Editing a minibinder against bacterial IprA

The target is the bacterial IprA winged helix-turn-helix domain-containing protein, or possibly one domain of it.

Target sequence: MGNIMNPKVVMPLHTLTRFKPFAQIDSLIHHFLPHAEIEHFSANRLLHLDRKGERACLILLEGLVDISRIDDGILKGTLKAPFVAGISHPDYMGNAFHLMSATAVKVAILPYKSAMTIIREQKLWEDYSNYLLYIMGLHSTLSNHSIGLRSRDIIRDCLFDLMNENEQYRLKTNACKYIIEKTALSRSGVMGILADMKKENIIGIQRGVLIFINDEQNSHRND

Starting binder sequence: DDELERDAERVVDAFAALVARRNRRNARRLRREMRRFIRRAARAGEISPETADFILELARYKVAVAIGELSLDELFDWLRRN

All structures and effects described here come from computation, not experiment.

1. Problem: The starting design is our template, the best design so far. Its F15 rests on target I135, M136 and H139, and its I47 on target E126. Do F15T and I47N together improve or spoil binding? Solution: They are predicted to spoil it badly and are discarded. No reliable pose emerges, plausibly because both edits replace hydrophobic surface with polar groups.

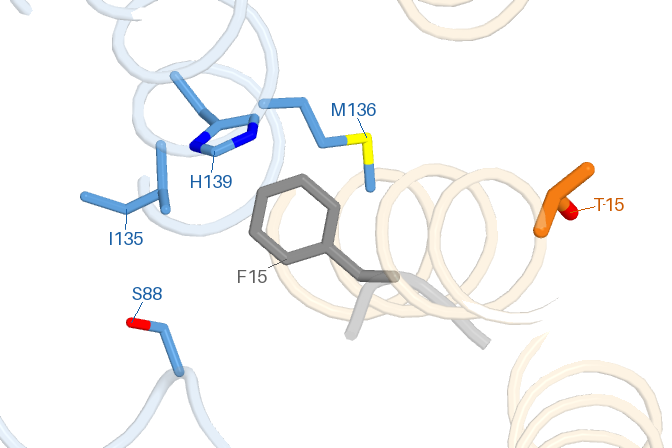
F15T near target I135, M136 and H139, with the old side chain gray, the new one orange and target residues blue. Only one of the repeated predictions is pictured each time, with dashes for its possible hydrogen bonds; the description keeps to bonds found in a majority of the models.

2. Problem: Binder E46 forms a salt bridge with target K123 and touches W125, while binder F76 meets target T15 and F19. Is E46S with F76Y favourable or unfavourable? Solution: Unfavourable in the prediction, so the template stays. The binder shifts: S46 retains target W125, Y76 grazes target M11 and P12, and D1 reaches target R120. The lost salt bridge and aromatic packing may outweigh that gain.

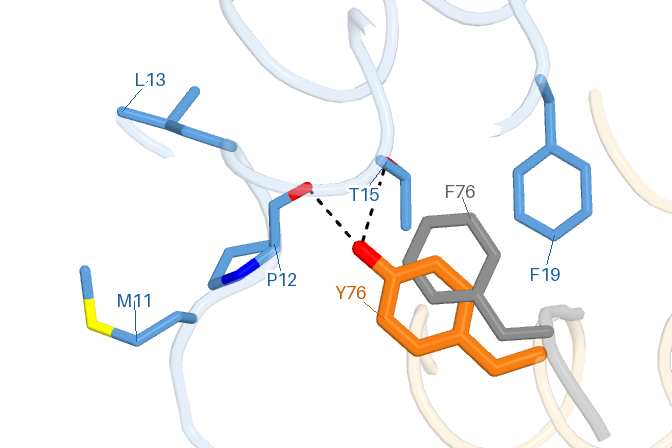
F76Y with target M11, P12, T15 and F19.

3. Problem: Binder L4 leans on target W125, and binder L79 on target F19. Do L4S and L79R cost us anything? Solution: Yes, much predicted binding is lost, and both are dropped. The binder cannot be placed confidently; serine and arginine probably cover these aromatic rings less well than leucine.

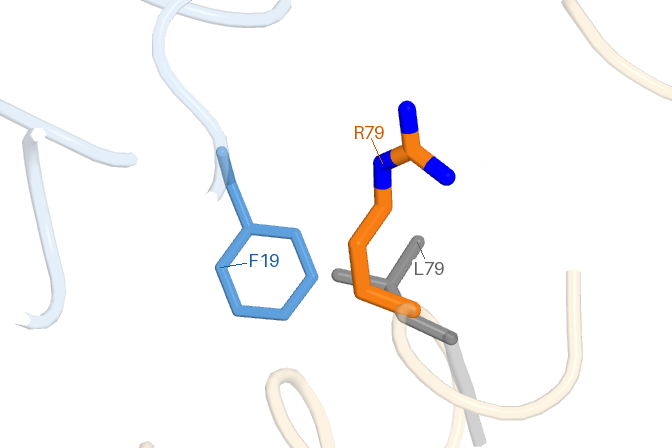
L79R beside target F19.

4. Problem: Binder A16 touches target P90 and M93, and binder F37 touches target W125. Imagine the template with A16I and F37A: how would its affinity compare? Solution: Predicted affinity is far lower, so neither is kept. With no dependable pose, crowding at position 16 and a cavity at 37 are only possibilities.

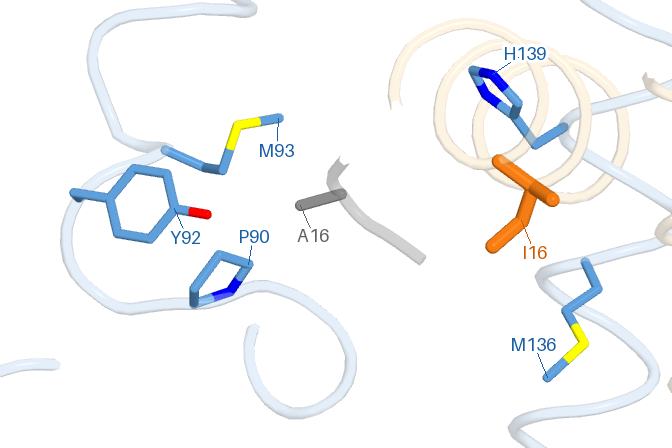
A16I near target P90, Y92 and M93.

5. Problem: Does F37L alone, replacing the helix 2 ring that lies against target W125, improve or spoil binding? Solution: It severely spoils predicted binding and is not adopted. No convincing pose is found, suggesting that this template relies on the ring's bulk or shape.

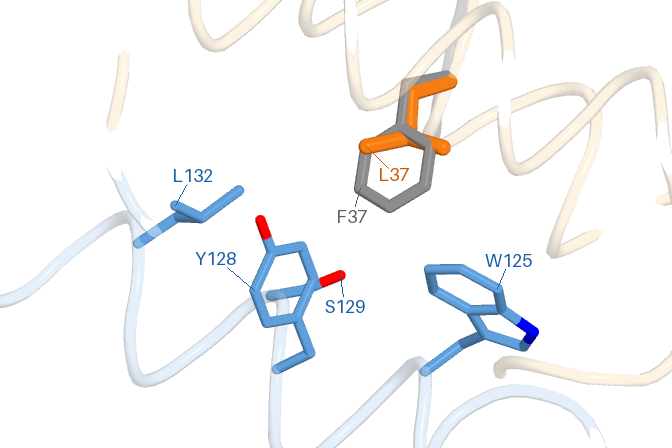
F37L with target W125, Y128, S129 and L132.

6. Problem: Binder V12 nestles against target S88, H89 and P90, and binder R22 hydrogen-bonds to target S143. State whether V12M with R22V is favourable. Solution: It is computed to be strongly unfavourable, and the template stands. In a shifted pose, M12 keeps only target S88 and H89, and V22 brushes target H145. Valine's side chain cannot hydrogen-bond, which may contribute.

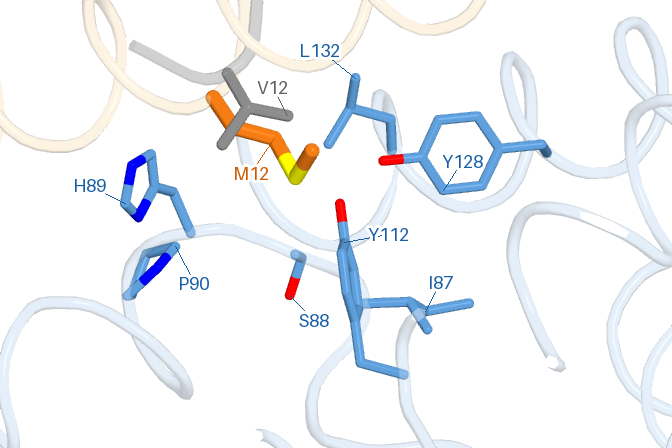
V12M beside target S88, H89 and P90.

7. Problem: V12L changes that same contact with the target loop, and F76L removes the ring facing target T15 and F19. Is there a cost? Solution: No, predicted binding roughly holds, though the template is not replaced. L12 meets target I87 and S88, and L76 keeps target T15. Binder E9 gains a salt bridge to target R55 and a hydrogen bond to Y112, perhaps offsetting lost packing.

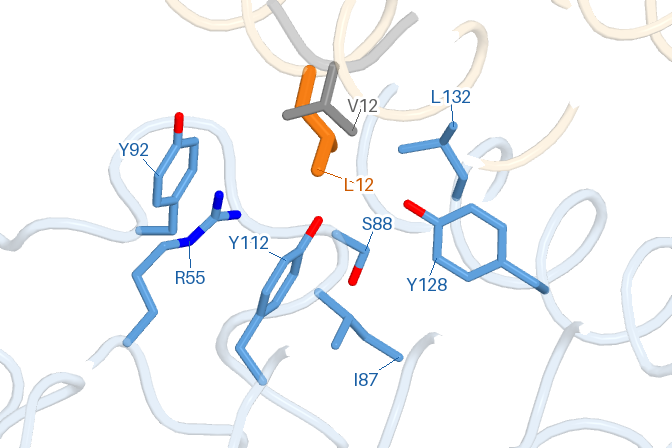
V12L with target R55, I87, S88 and Y112.

8. Problem: Binder D2 only skims target R120, as binder L30 does target M136. How would affinity compare with D2W and L30Y? Solution: Modelled affinity is much lower, and both are set aside. No trustworthy pose results, and such faint original contacts do not explain the loss.

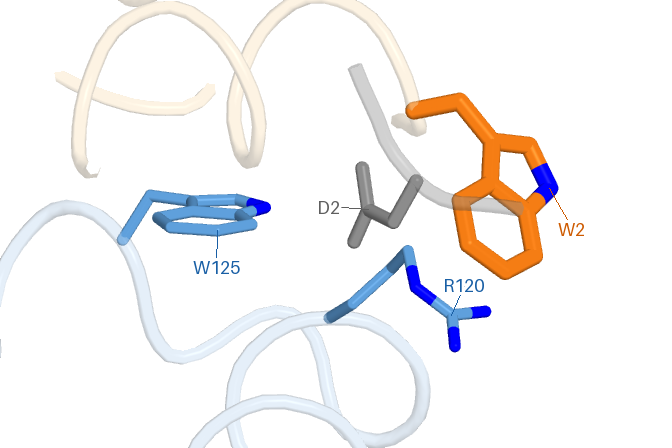
D2W near target R120 and W125.

9. Problem: Binder L4 and F37 both press on target W125. Do L4F and F37S help or harm binding? Solution: They are predicted to harm it greatly and are dropped. The pose is uncertain; enlarging one side chain while shrinking the other may disrupt the fit around the tryptophan.

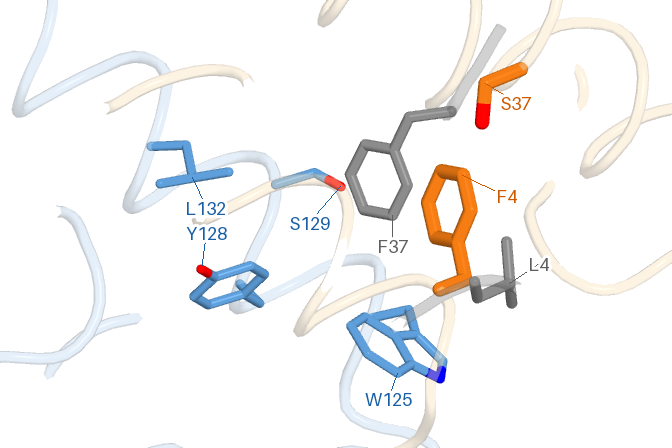
F37S and L4F with target W125, Y128, S129 and L132.

10. Problem: Binder V11 grazes target L132, and binder I47 lies against target E126. Is V11L with I47K favourable or unfavourable? Solution: Very unfavourable by prediction, leaving the template unchanged. No clear pose forms. Although lysine could pair with glutamate, this loop position may need isoleucine's nonpolar shape.

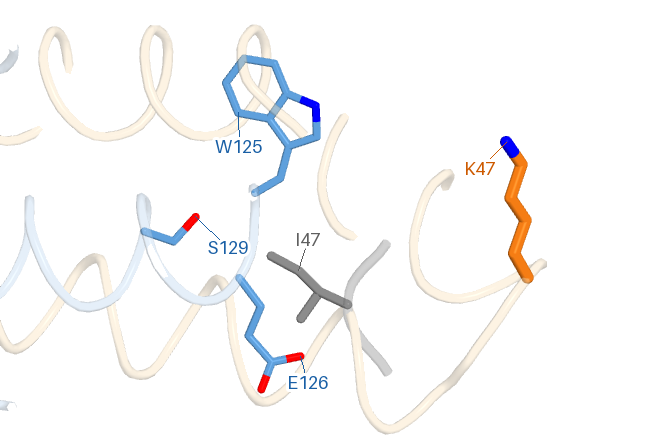
I47K near target W125, E126 and S129.

11. Problem: Binder R22 donates a hydrogen bond to target S143, while binder D77 has no lasting target contact. Do R22E and D77G cost anything? Solution: Yes, predicted binding falls sharply, and neither is kept. The placement is unresolved. Glutamate cannot replace arginine as a donor, and glycine may loosen helix 4.

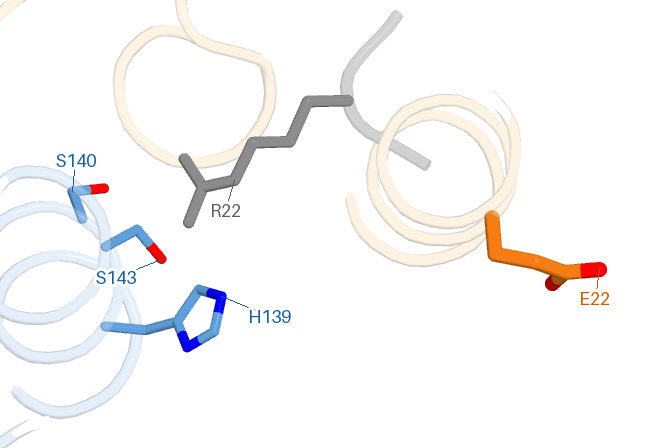
R22E with target H139, S140 and S143.

12. Problem: Imagine A16L, at the contact with target P90 and M93, combined with F37H, at the contact with target W125. How would affinity compare? Solution: Expected affinity is far lower, so the template remains. No credible pose appears; leucine may be too large, histidine too polar, or both.

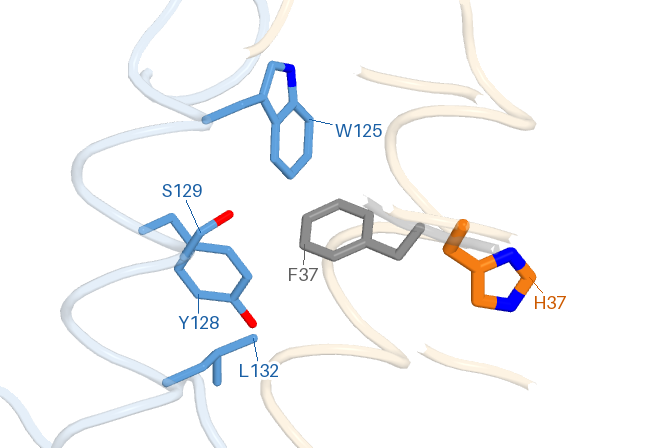
F37H beside target W125, Y128, S129 and L132.

13. Problem: Binder E5, on helix 1, touches target M116 and W125 and forms a salt bridge with R120. Does E5Q improve or spoil binding? Solution: It improves predicted binding and joins the template. Q5 keeps the packing and hydrogen-bonds to target R120, so a charge seems unnecessary here. Changes elsewhere may help: the backbone of binder V65 hydrogen-bonds to target N144, and binder R80 no longer sits close to the like-charged target R18.

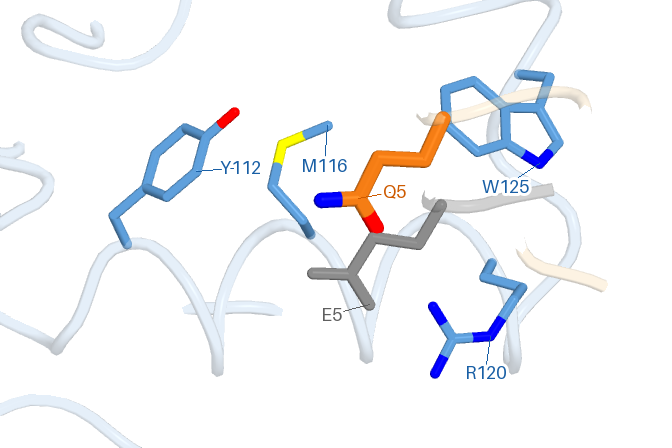
E5Q with target M116, R120 and W125.

14. Problem: Binder F15 covers target I135, M136 and H139. K62, on binder helix 3, touches target L133 and G137 and hydrogen-bonds to the L133 backbone. State whether F15L with K62T is favourable. Solution: It is predicted to be favourable, and both enter the template. L15 and T62 meet target M136, and T62 makes a backbone hydrogen bond with target S140. Binder R22 bonds to the target H139 backbone and binder A66 reaches target S140, while V65 loses its bond. Smaller side chains may let the helices settle closer.

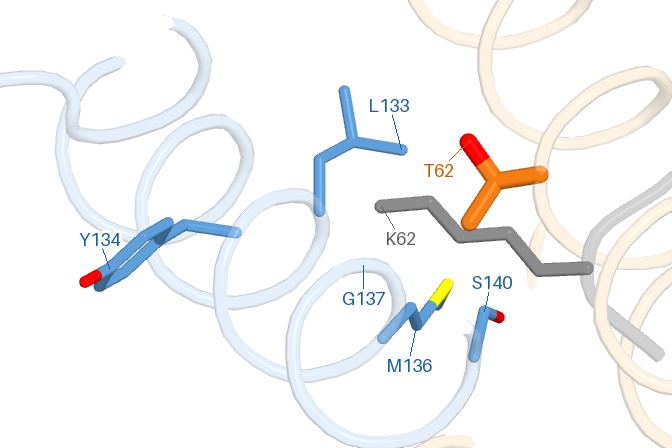
K62T near target L133, M136, G137 and S140.

15. Problem: Binder A16 now rests on target P90, and binder I67 makes no consistent target contact. Do A16V and I67T cost anything? Solution: Yes, the predicted loss is large, and both are discarded. V16 touches target H89 as well as P90, and T67 still lacks a steady partner, so the contacts offer no clear explanation.

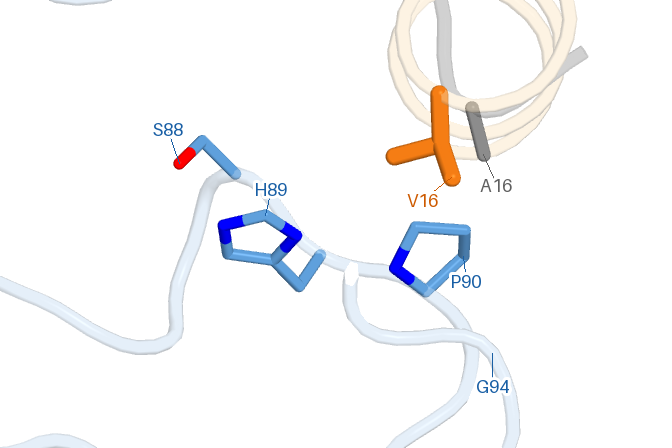
A16V beside target S88, H89 and P90.

16. Problem: Binder L4 and Q5 touch target W125, and Q5 also engages target M116 and R120. How would a version with L4Y and Q5V compare? Solution: Its computed affinity is much lower, so the template stays. No pose is well supported. Valine cannot make glutamine's hydrogen bond, and tyrosine may crowd the tryptophan.

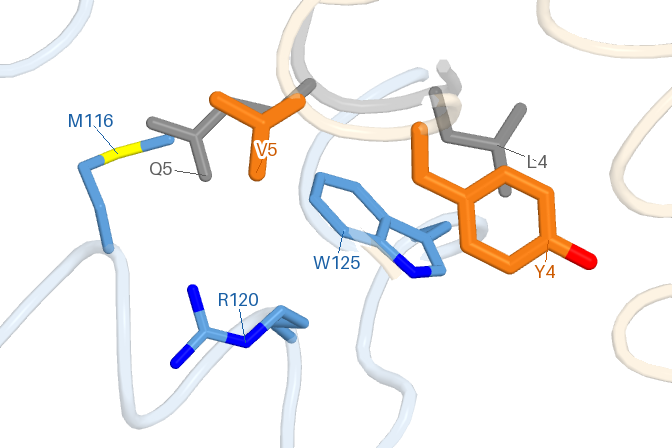
Q5V and L4Y with target M116, R120 and W125.

17. Problem: Binder F37 lies on target W125, while L75, on binder helix 4, has no stable target contact. Do F37L and L75Y improve or spoil binding? Solution: They improve predicted binding and are kept. The pose moves, with L37 grazing target W125 and S129, and Y75 grazing target L16 and G137. Binder A8 gains target W125 and Y128, and binder L15 gains target L132. Binder Q5, M34 and E46 lose target M116, M136 and W125, respectively. Since F37L alone fares badly in step 5, its effect probably depends on L75Y, the edits adopted since, or both.

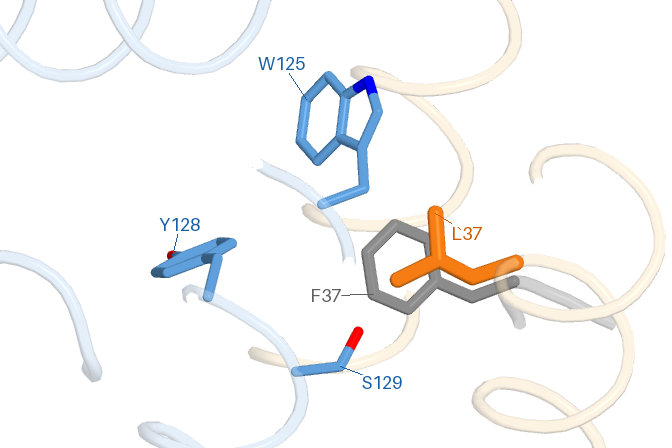
F37L near target W125, Y128 and S129.

The best design carries E5Q, F15L, F37L, K62T and L75Y. It has a confidently modelled interface and is predicted to bind far better than the start.

Final sequence: DDELQRDAERVVDALAALVARRNRRNARRLRREMRRLIRRAARAGEISPETADFILELARYTVAVAIGELSLDEYFDWLRRN

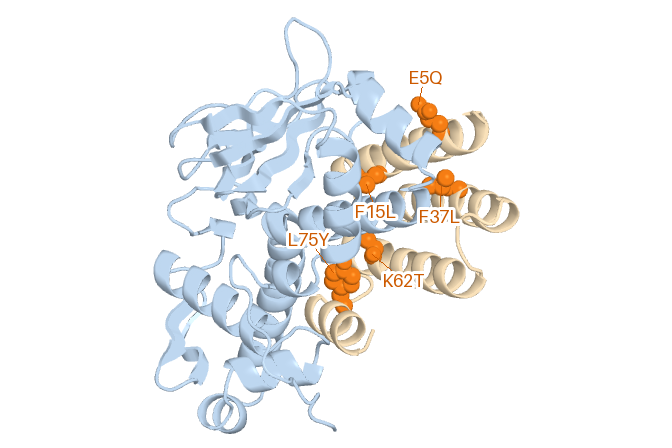
The final complex, with the target pale blue, the binder pale orange and side chains that differ from the start as orange spheres.

The predictions favour a binder that lays mostly nonpolar side chains along the target's helical face. Binder L4, Q5 and A8 surround target W125, binder L58, A59 and T62 cover target L133, and binder L15, L18, V19 and L30 gather at target M136. Binder V12 and A16 fit the target loop around P90, with leucine tolerated at 12 in one pairing, while binder F76 and L79 cover target F19. For polar contacts, the predictions favour glutamine at position 5 facing target R120, arginine at 22 facing target H139 and S143, and glutamate at 46 near target K123.

They argue against enlarging binder A16, putting polar or aromatic residues at 4, replacing R22, or making I47 polar, although each warning rests on paired edits. Position 37 appears to need a sizeable hydrophobic side chain, with leucine favoured only alongside other changes.